Engineer: The binder covers an exposed strand of phosphoglycolate phosphatase from Rhodobacterales, along with the helices and loops beside it. It is a minibinder of 63 residues.

Target sequence: MKTIAFDLDGTLMDSVPHIHAAVAEALSELGLPTITVEETPGFVGRGLPVLLERVLAHVGASPDRHKALYDRTMHHYVTTPSDPASLYPGVPEALETLRSAGHRLTLCTNKPFAATETAIRDTGLAPFFDLVIGGDSLPTRKPDPAMLIAALDGAAQTLYVGDSETDCETAQAAGVPFVLFTEGYRNAPPETLPHVALFSDWTLAPDIFATLW

Starting design: MTAEELLAEEIRRGNDPLLRYYLRLVEENGGDVEVEEDEETNMFTITFRLADGTTYTLRRRAR

Predicted starting complex, target first:
Amino acid sequence: MKTIAFDLDGTLMDSVPHIHAAVAEALSELGLPTITVEETPGFVGRGLPVLLERVLAHVGASPDRHKALYDRTMHHYVTTPSDPASLYPGVPEALETLRSAGHRLTLCTNKPFAATETAIRDTGLAPFFDLVIGGDSLPTRKPDPAMLIAALDGAAQTLYVGDSETDCETAQAAGVPFVLFTEGYRNAPPETLPHVALFSDWTLAPDIFATLW
Amino acid sequence: MTAEELLAEEIRRGNDPLLRYYLRLVEENGGDVEVEEDEETNMFTITFRLADGTTYTLRRRAR
């Protein structure tokens, strides 16, 4: 039995439309300039506080607006349903295959806990995860290794699956083998991110993971 | 025995570093722990609330 921790946004689901909708609505409510869907992936990865710092800087708004923007964005995050179609193709089947093989599956995401819970319930992923660590579950967030260490819950055999520089940095800091999903929100070429394997197709993921340990 | 007491016993037996970390944080900063069980899924939502109002929440299956 191994414990496999997963990132959520950009790894298990394409969250960009949902994130964009929440942020854009919050910006509009506050009379602030908006962002595009195409710009949105560039803000993701370090958690909602950092995402909104980046958004405010991008649109040229005062950092003093951060608390109001955070509160409105969180409201839209938890009240706007996540679309099950946002899951990357093959994700539920891959998770079921891994669980049926006897692996323990856990979630390690910088997404706020309440929003994470809503997203995994709306998309049907919640039953797969024995432990859910959100961005405000600990005092620190990725790339600090504490979240990943916690999500692995003392397991001797471990794997971390993510899509981004933040995930790679977290795994390196924790000393945990990292598998890179290539179709998420990474900015750098995949060969520049230390990893033990990579994949773009979730239907292949269980076989790929089985070669690692 | 309360849910909080049962959780503390589970930590002592399993040496759960996540729950021990939070209990230490609450102890050092003042506060409380709340445990909510979903009996259908055997999942527990654990909220650590510090004296200053800061909260940390996670969800896990009982071992």
């Amino acid at each position: 039995m191994k414990t496999i921790a997963f990132d959520l946004d950009g790894t298990l689901m394409d969250s960009v439309p949902h994130i964009h909708a929440a942020v854009a609505e919050a910006l509009s409510e506050l009379g602030l300039p908006t962002i595009t869907v195409e710009e949105t992936p560039g803000f993701v990865g370090r958690g909602l506080p950092v995402l909104l710092e980046r958004v405010l800087a991008h649109v040229g708004a005062s950092p003093d607006r951060h608390k109001a923007l955070y509160d409105r964005t969180m409201h839209h995050y938890v009240t706007t349903p996540s679309d099950p179609a946002s899951l990357y193709p093959g994700v539920p089947e891959a998770l079921e295959t891994l669980r049926s093989a006897g692996h323990r599956l856990t979630l390690c995401t910088n997404k706020p806990f309440a929003a994470t819970e809503t997203a995994i319930r709306d998309t049907g992923l919640a039953p797969f995860f024995d432990l859910v660590i959100g961005g405000d579950s600990l005092p620190t967030r990725k790339p600090d290794p504490a979240m990943l260490i916690a999500a692995l819950d003392g397991a001797a055999q471990t794997l971390y699956v993510g899509d981004s520089e933040t995930d790679c940095e977290t795994a390196q800091a924790a000393g945990v083998p990292f598998v890179l999903f290539t179709e998420g929100y990474r900015n750098a070429p995949p060969e520049t991110l230390p990893h033990v394997a990579l994949f773009s197709d979730w239907t292949l993921a269980p076989d790929i993971f089985a070669t690692l340990w | 025995m309360t849910a909080e007491e049962l959780l503390a016993e589970e930590i002592r037996r399993g040496n759960d570093p996540l729950l021990r970390y939070y209990l230490r944080l609450v102890e050092e900063n003042g506060g409380d722990v709340e445990v909510e069980e979903d009996e259908e899924t055997n999942m527990f939502t654990i909220t650590f609330r510090l004296a200053d109002g800061t909260t940390y929440t996670l969800r896990r299956r009982a071992r």

How do they fit together?

Analyst: The binder's third strand runs along the target's edge, its R59 and R61 making backbone hydrogen bonds with target V132 and D130. Its second helix lies over target L138 and A150. All structures and binding effects here are computed, not measured.

Engineer: What does the binder substitution R60Y do?

Analyst: Computed binding goes down sharply. R60, on the third strand, rests against target L131 and forms a salt bridge with D153, though it also sits near the positive R104. Tyrosine cannot supply that salt bridge, but the variant has no reliable predicted placement, so the cause is uncertain.

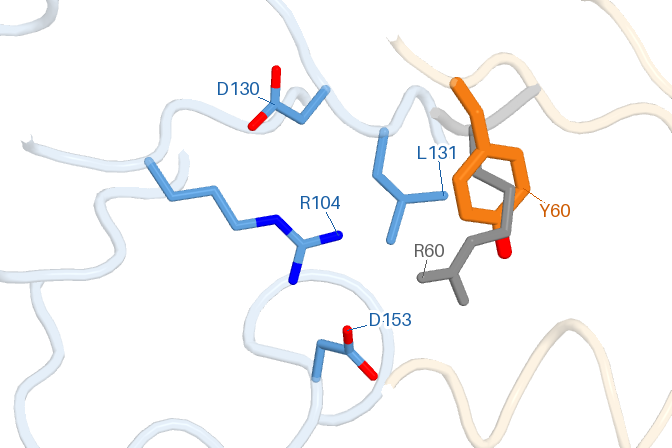
R60Y, with the old side chain in gray, the new one in orange and target R104, D130, L131 and D153 in blue. The close-ups each come from a single predicted structure, whose polar contacts are dashed; the description keeps to bonds found in a majority of the models.

Engineer: And Y22L, in the second helix?

Analyst: That is a far better predicted binder, and it becomes the working design. Tyrosine hydrogen-bonds to the backbone of target S137 and leans on L138, while leucine only grazes S137. Binder R63 also loses its proximity to the like-charged R104. The smaller side chain may let the helix settle more comfortably, though the contacts do not fully explain the gain.

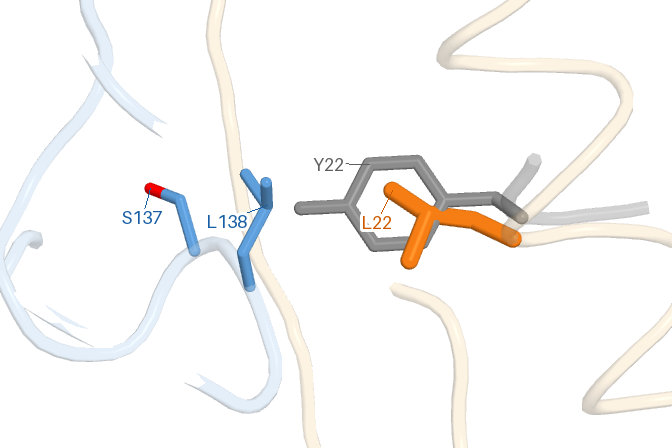
Y22L beside target S137 and L138.

Engineer: What about M43A, on the second strand?

Analyst: Computed binding holds level, so M43 stays. Methionine lies against target D130, and alanine makes no lasting contact. Meanwhile, binder R59 and R61 gain hydrogen bonds to the backbone of target A126 and P127, which may offset the loss.

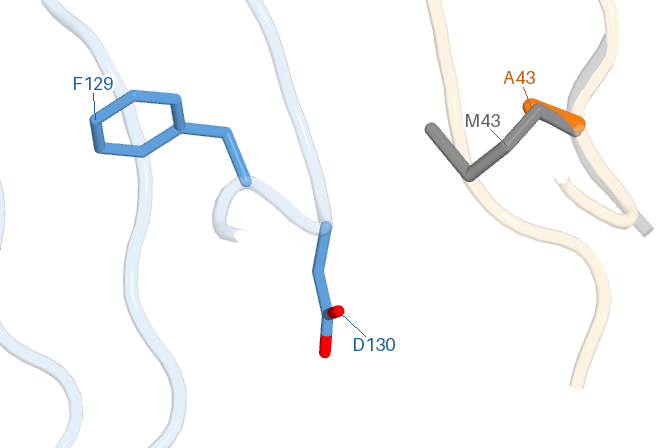
M43A near target F129 and D130.

Engineer: How does R60H fare?

Analyst: It is a poorer predicted binder and is dropped. Histidine keeps the contact with target L131 but loses the salt bridge to D153. Binder R59 gains a hydrogen bond to the A126 backbone, apparently too little to compensate. Both rings tried at position 60 lack arginine's reach and dependable positive charge, which could explain their losses.

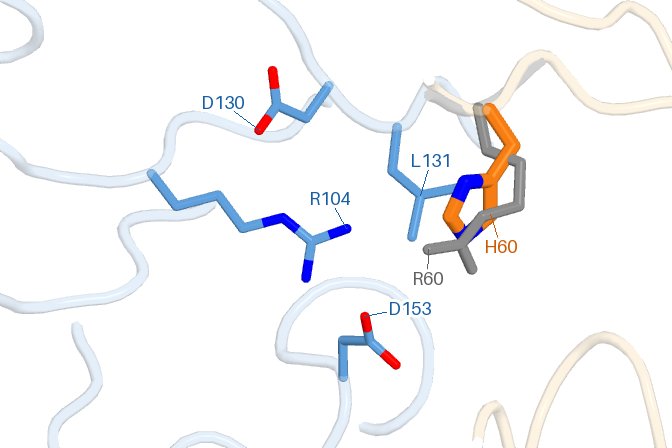
R60H among target R104, D130, L131 and D153.

Engineer: Does Y21E change anything?

Analyst: Computed binding is about the same, and Y21 stays. This second-helix tyrosine rests on target P139, whereas glutamate finds no stable partner. Binder L22 now meets target L138, perhaps making up for the missing ring.

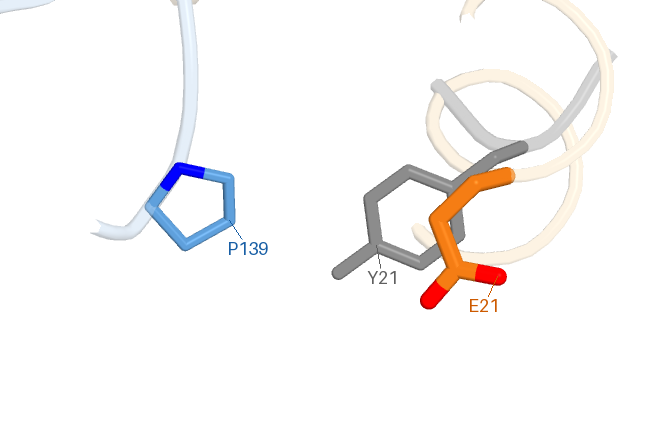
Y21E beside target P139.

Engineer: What happens with R61Y, on the third strand?

Analyst: Computed binding goes down a long way, so R61 remains. Tyrosine still lies against target D130 and keeps the backbone hydrogen bond, but the salt bridge is gone. Binder R63 also moves near the positive R104. The inference is that D130 needs a charged partner, and that touching it is not enough.

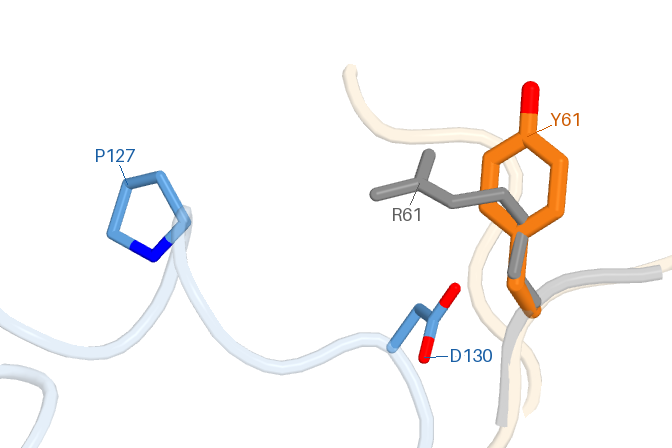
R61Y with target P127 and D130.

Engineer: Suppose L6R, T45V, T55A and L58I come together?

Analyst: They make a better predicted binder, and all four enter the working design. Position 6, in the first helix, has no persistent target contact either way. On the second strand, V45 meets target F113 as threonine does, but with a methyl in place of the hydroxyl, which may suit an aromatic ring. On the third strand, A55 still only brushes target D136, and I58 keeps light contact with F113, V132 and S137.

No single substitution can take the credit. The gain also comes despite binder R63 approaching R104, M43 loosening from D130 and R60 losing its salt bridge to D153. That bridge therefore cannot be the whole story at position 60.

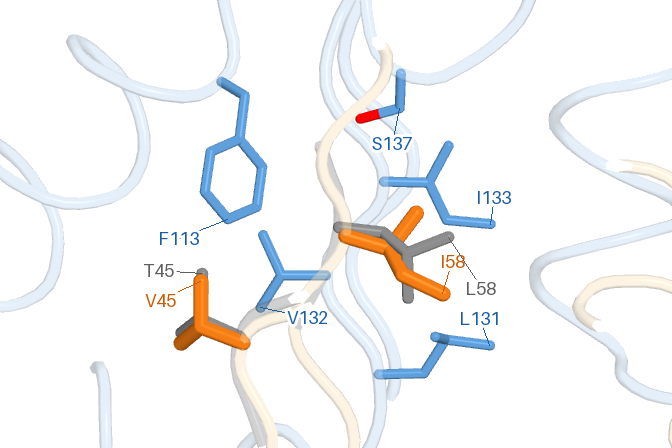
L58I and T45V with target F113, L131, V132, I133 and S137.

Engineer: What comes of Y21L, L22A, R59K and R61H?

Analyst: The variant is a much poorer predicted binder and is set aside. In the working design, Y21 covers target P139, L22 grazes S137, and R59 and R61 form salt bridges with E117 and D130. Lysine keeps a positive charge, while histidine is mostly neutral. The variant's position on the target is too uncertain to read new contacts or divide the blame.

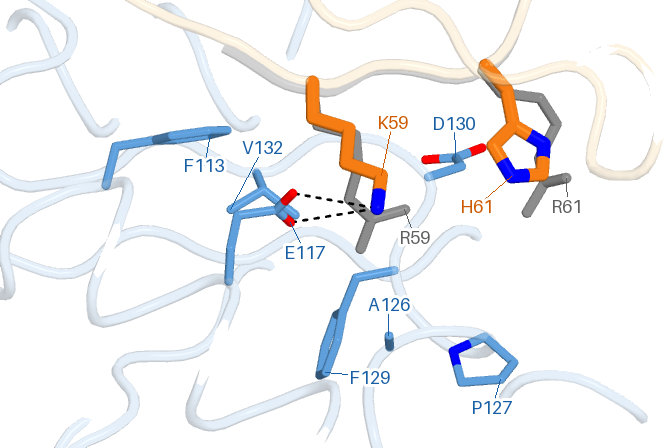
R59K and R61H near target F113, E117, D130 and V132.

Engineer: And M43H?

Analyst: Computed binding goes up, and H43 joins the working design. Methionine by now only skims target F129 and D130, whereas histidine hydrogen-bonds to the F129 backbone. Binder T41 also gains contact with P127, although R59 lies less snugly against E117 and nearer the positive R121. A polar side chain that can engage this loop's backbone plausibly helps, and alanine offers no such group.

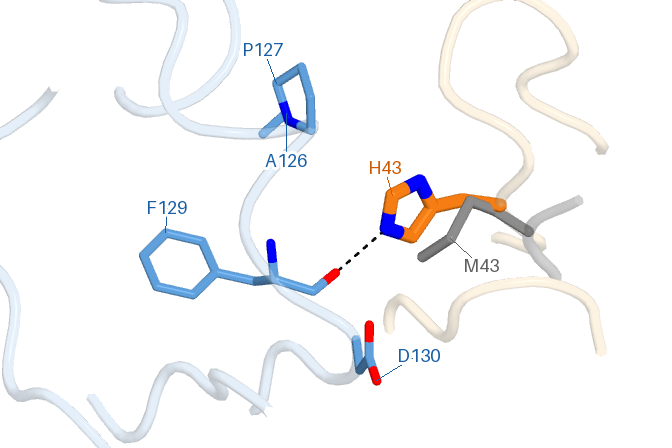
M43H beside target A126, P127, F129 and D130.

Engineer: How about P17A, H43L, R61S and R63N?

Analyst: Together they send computed binding down steeply, and none is kept. In the second helix, A17 loses proline's faint contact with target D153. L43 lies against D130 but cannot donate the hydrogen bond to F129. S61 keeps its backbone bond with D130 while losing the salt bridge and the hydrogen bond to P127. At the binder's tail, N63 gives up the salt bridge with D153. R59 gains bonds to the target's backbone, but the combined polar losses probably outweigh them.

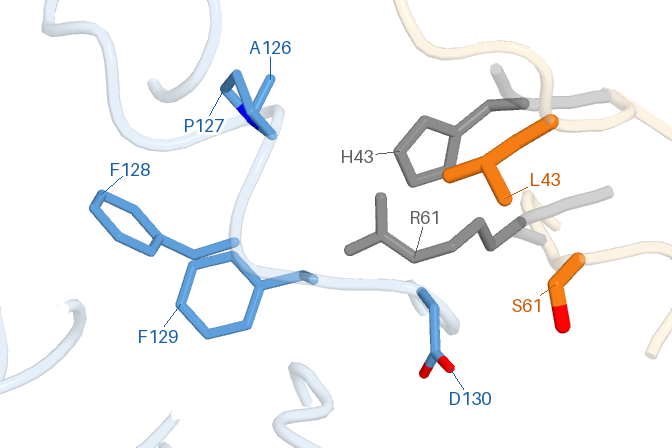
R61S and H43L near target P127, F129 and D130.

Engineer: What does E37Y do, on the first strand?

Analyst: It leaves computed binding essentially unchanged, and E37 stays. Neither side chain engages the target consistently, so exchanging a charge for a ring has little to act on.

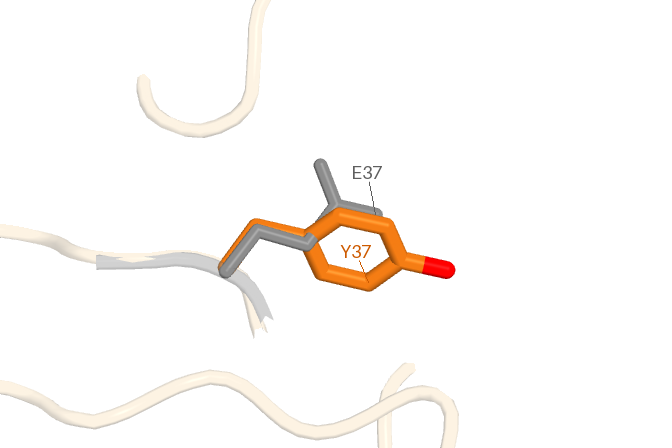
E37Y, with no target residue close enough to be drawn.

Engineer: And A3P, in the first helix?

Analyst: The variant is neither a better nor a poorer predicted binder, so it is not adopted. Both residues sit away from the target. Proline can disrupt a helix, but is often tolerated this near its start.

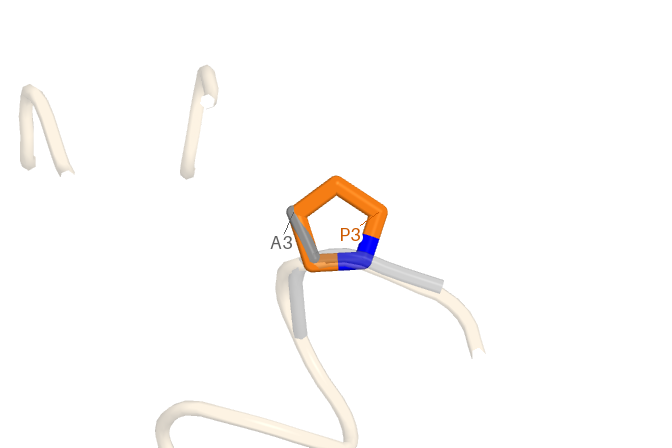
A3P, with no target residue within drawing range.

Engineer: What about L18F, L22I, R59H and R61Y together?

Analyst: Computed binding goes down heavily, and the working design stands. Its second helix sets L18 against target L131 and A150, and L22 against L138. The substitutions change those shapes and remove the arginines paired with E117 and D130. No trustworthy bound arrangement emerges, so new contacts are unknown. R61Y is costly alone, which makes it a suspect without clearing the others.

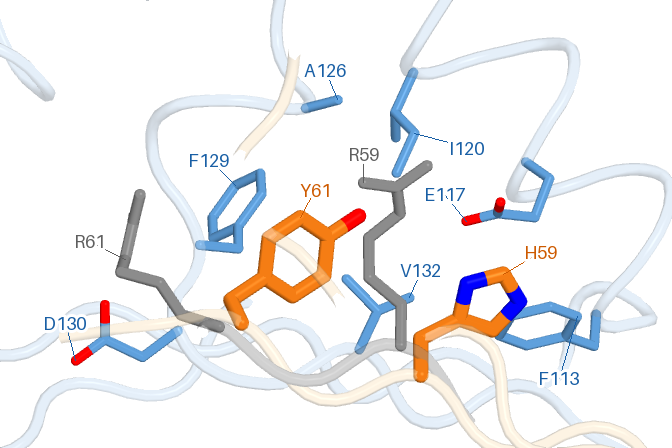
R59H and R61Y, laid onto the earlier design's pose, near target F113, E117, D130 and V132.

Engineer: And L22Y, R59M, R60L and R61Y?

Analyst: That is a far poorer predicted binder, and it is discarded. Y22 regains its hydrogen bond to target S137 in place of leucine's contact with L138. M59 lies against F113, E117 and V132, L60 only grazes L131 and its neighbors, and Y61 stays against D130. The backbone bonds between the strands survive, but the salt bridges to E117 and D130 vanish, as does the one from binder R63 to D153. Strand pairing alone seems insufficient, though Y22 may share the blame.

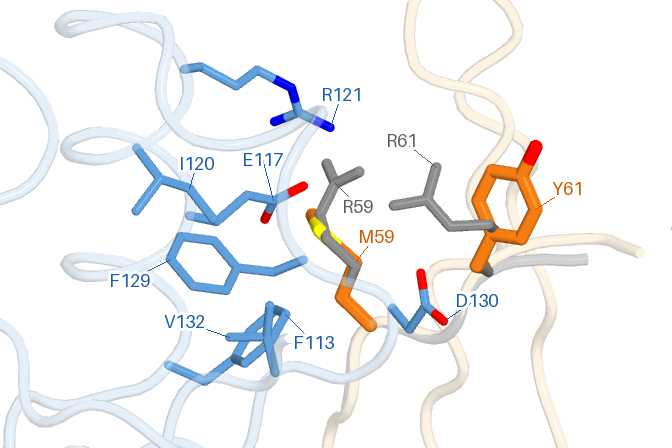
R59M and R61Y with target F113, E117, R121, D130 and V132.

Engineer: Does L23V matter?

Analyst: Computed binding hardly moves, and L23 is retained. Although next to L22 in the second helix, this position makes no sustained target contact with either side chain.

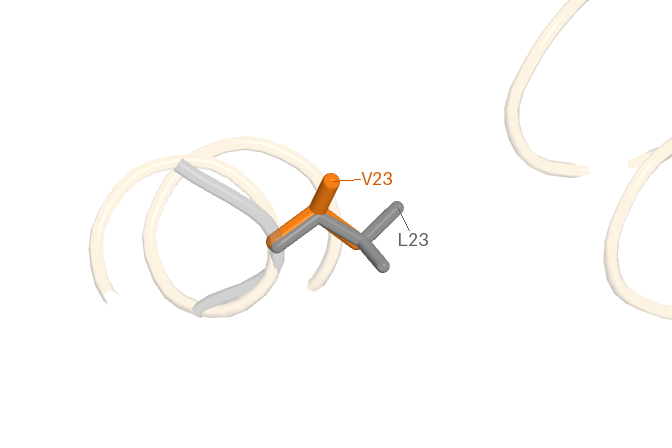
L23V, with no target residue near enough to show.

Engineer: What does Y21W bring?

Analyst: It is about as good a predicted binder, so Y21 stays. Tryptophan rests on target P139 just as tyrosine does, and binder R61 comes near the positive R99. The larger ring offers no evident advantage.

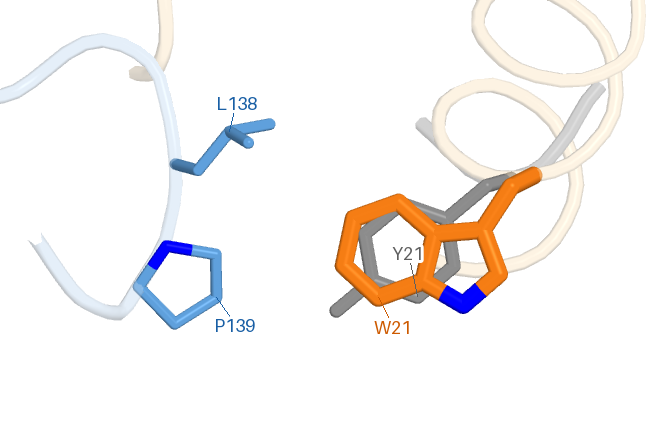
Y21W beside target L138 and P139.

Engineer: How do Y21F, L22Q, L25F and R61L fare?

Analyst: Computed binding goes down by a large margin, and they are not carried forward. In the second helix, F21 and F25 both lose hold of target P139, and the polar Q22 only brushes S137 and L138. L61 keeps its backbone bond and contact with D130, but loses the salt bridge and the hydrogen bond to P127. Binder I58 gains contact with I133, while L18 leaves L131. Both the looser helix and the missing charge could contribute.

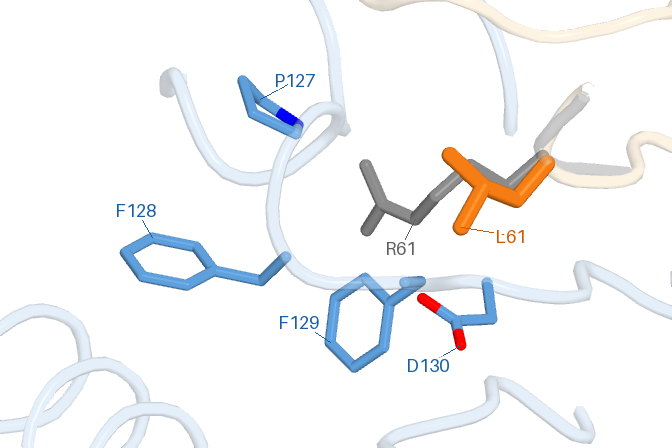
R61L with target P127, F128, F129 and D130.

Engineer: Which design is best overall?

Analyst: The working design, carrying L6R, Y22L, M43H, T45V, T55A and L58I. It is a far better predicted binder than the start, and its interface is modelled with confidence.

Final design: MTAEERLAEEIRRGNDPLLRYLLRLVEENGGDVEVEEDEETNHFVITFRLADGTAYTIRRRAR

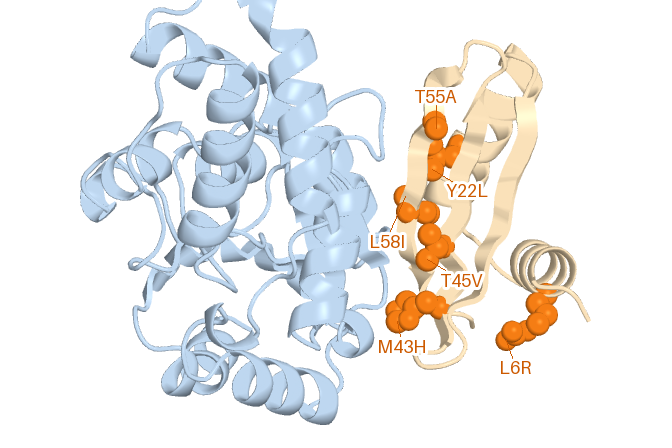
The final complex, with the target in pale blue, the binder in pale orange and the side chains that differ from the start as orange spheres.

Engineer: So what does this target want from a binder?

Analyst: The predictions favor a strand that pairs with the backbone of target D130 and V132 and carries arginines. The evidence is clearest for binder R61, facing D130, since every variant replacing it is a much poorer predicted binder. R60, over L131, does better than tyrosine or histidine. R59 and R63 form salt bridges with E117 and D153, but neither is changed alone, so their individual worth is less certain.

Around that strand, the predictions favor leucine over tyrosine at binder position 22, beside target L138, and histidine at 43, bonding to the F129 backbone. Binder L18 covers L131 and A150, L25 and Y56 meet P139, and V45 and T57 lie against F113, though their separate contributions are unresolved. Position 21 accepts quite different side chains, and the substitutions at 3, 23 and 37 make little difference. What the predictions discourage is a return to tyrosine at 22, a tyrosine or histidine ring at 60, and loss of the positive charge at 61.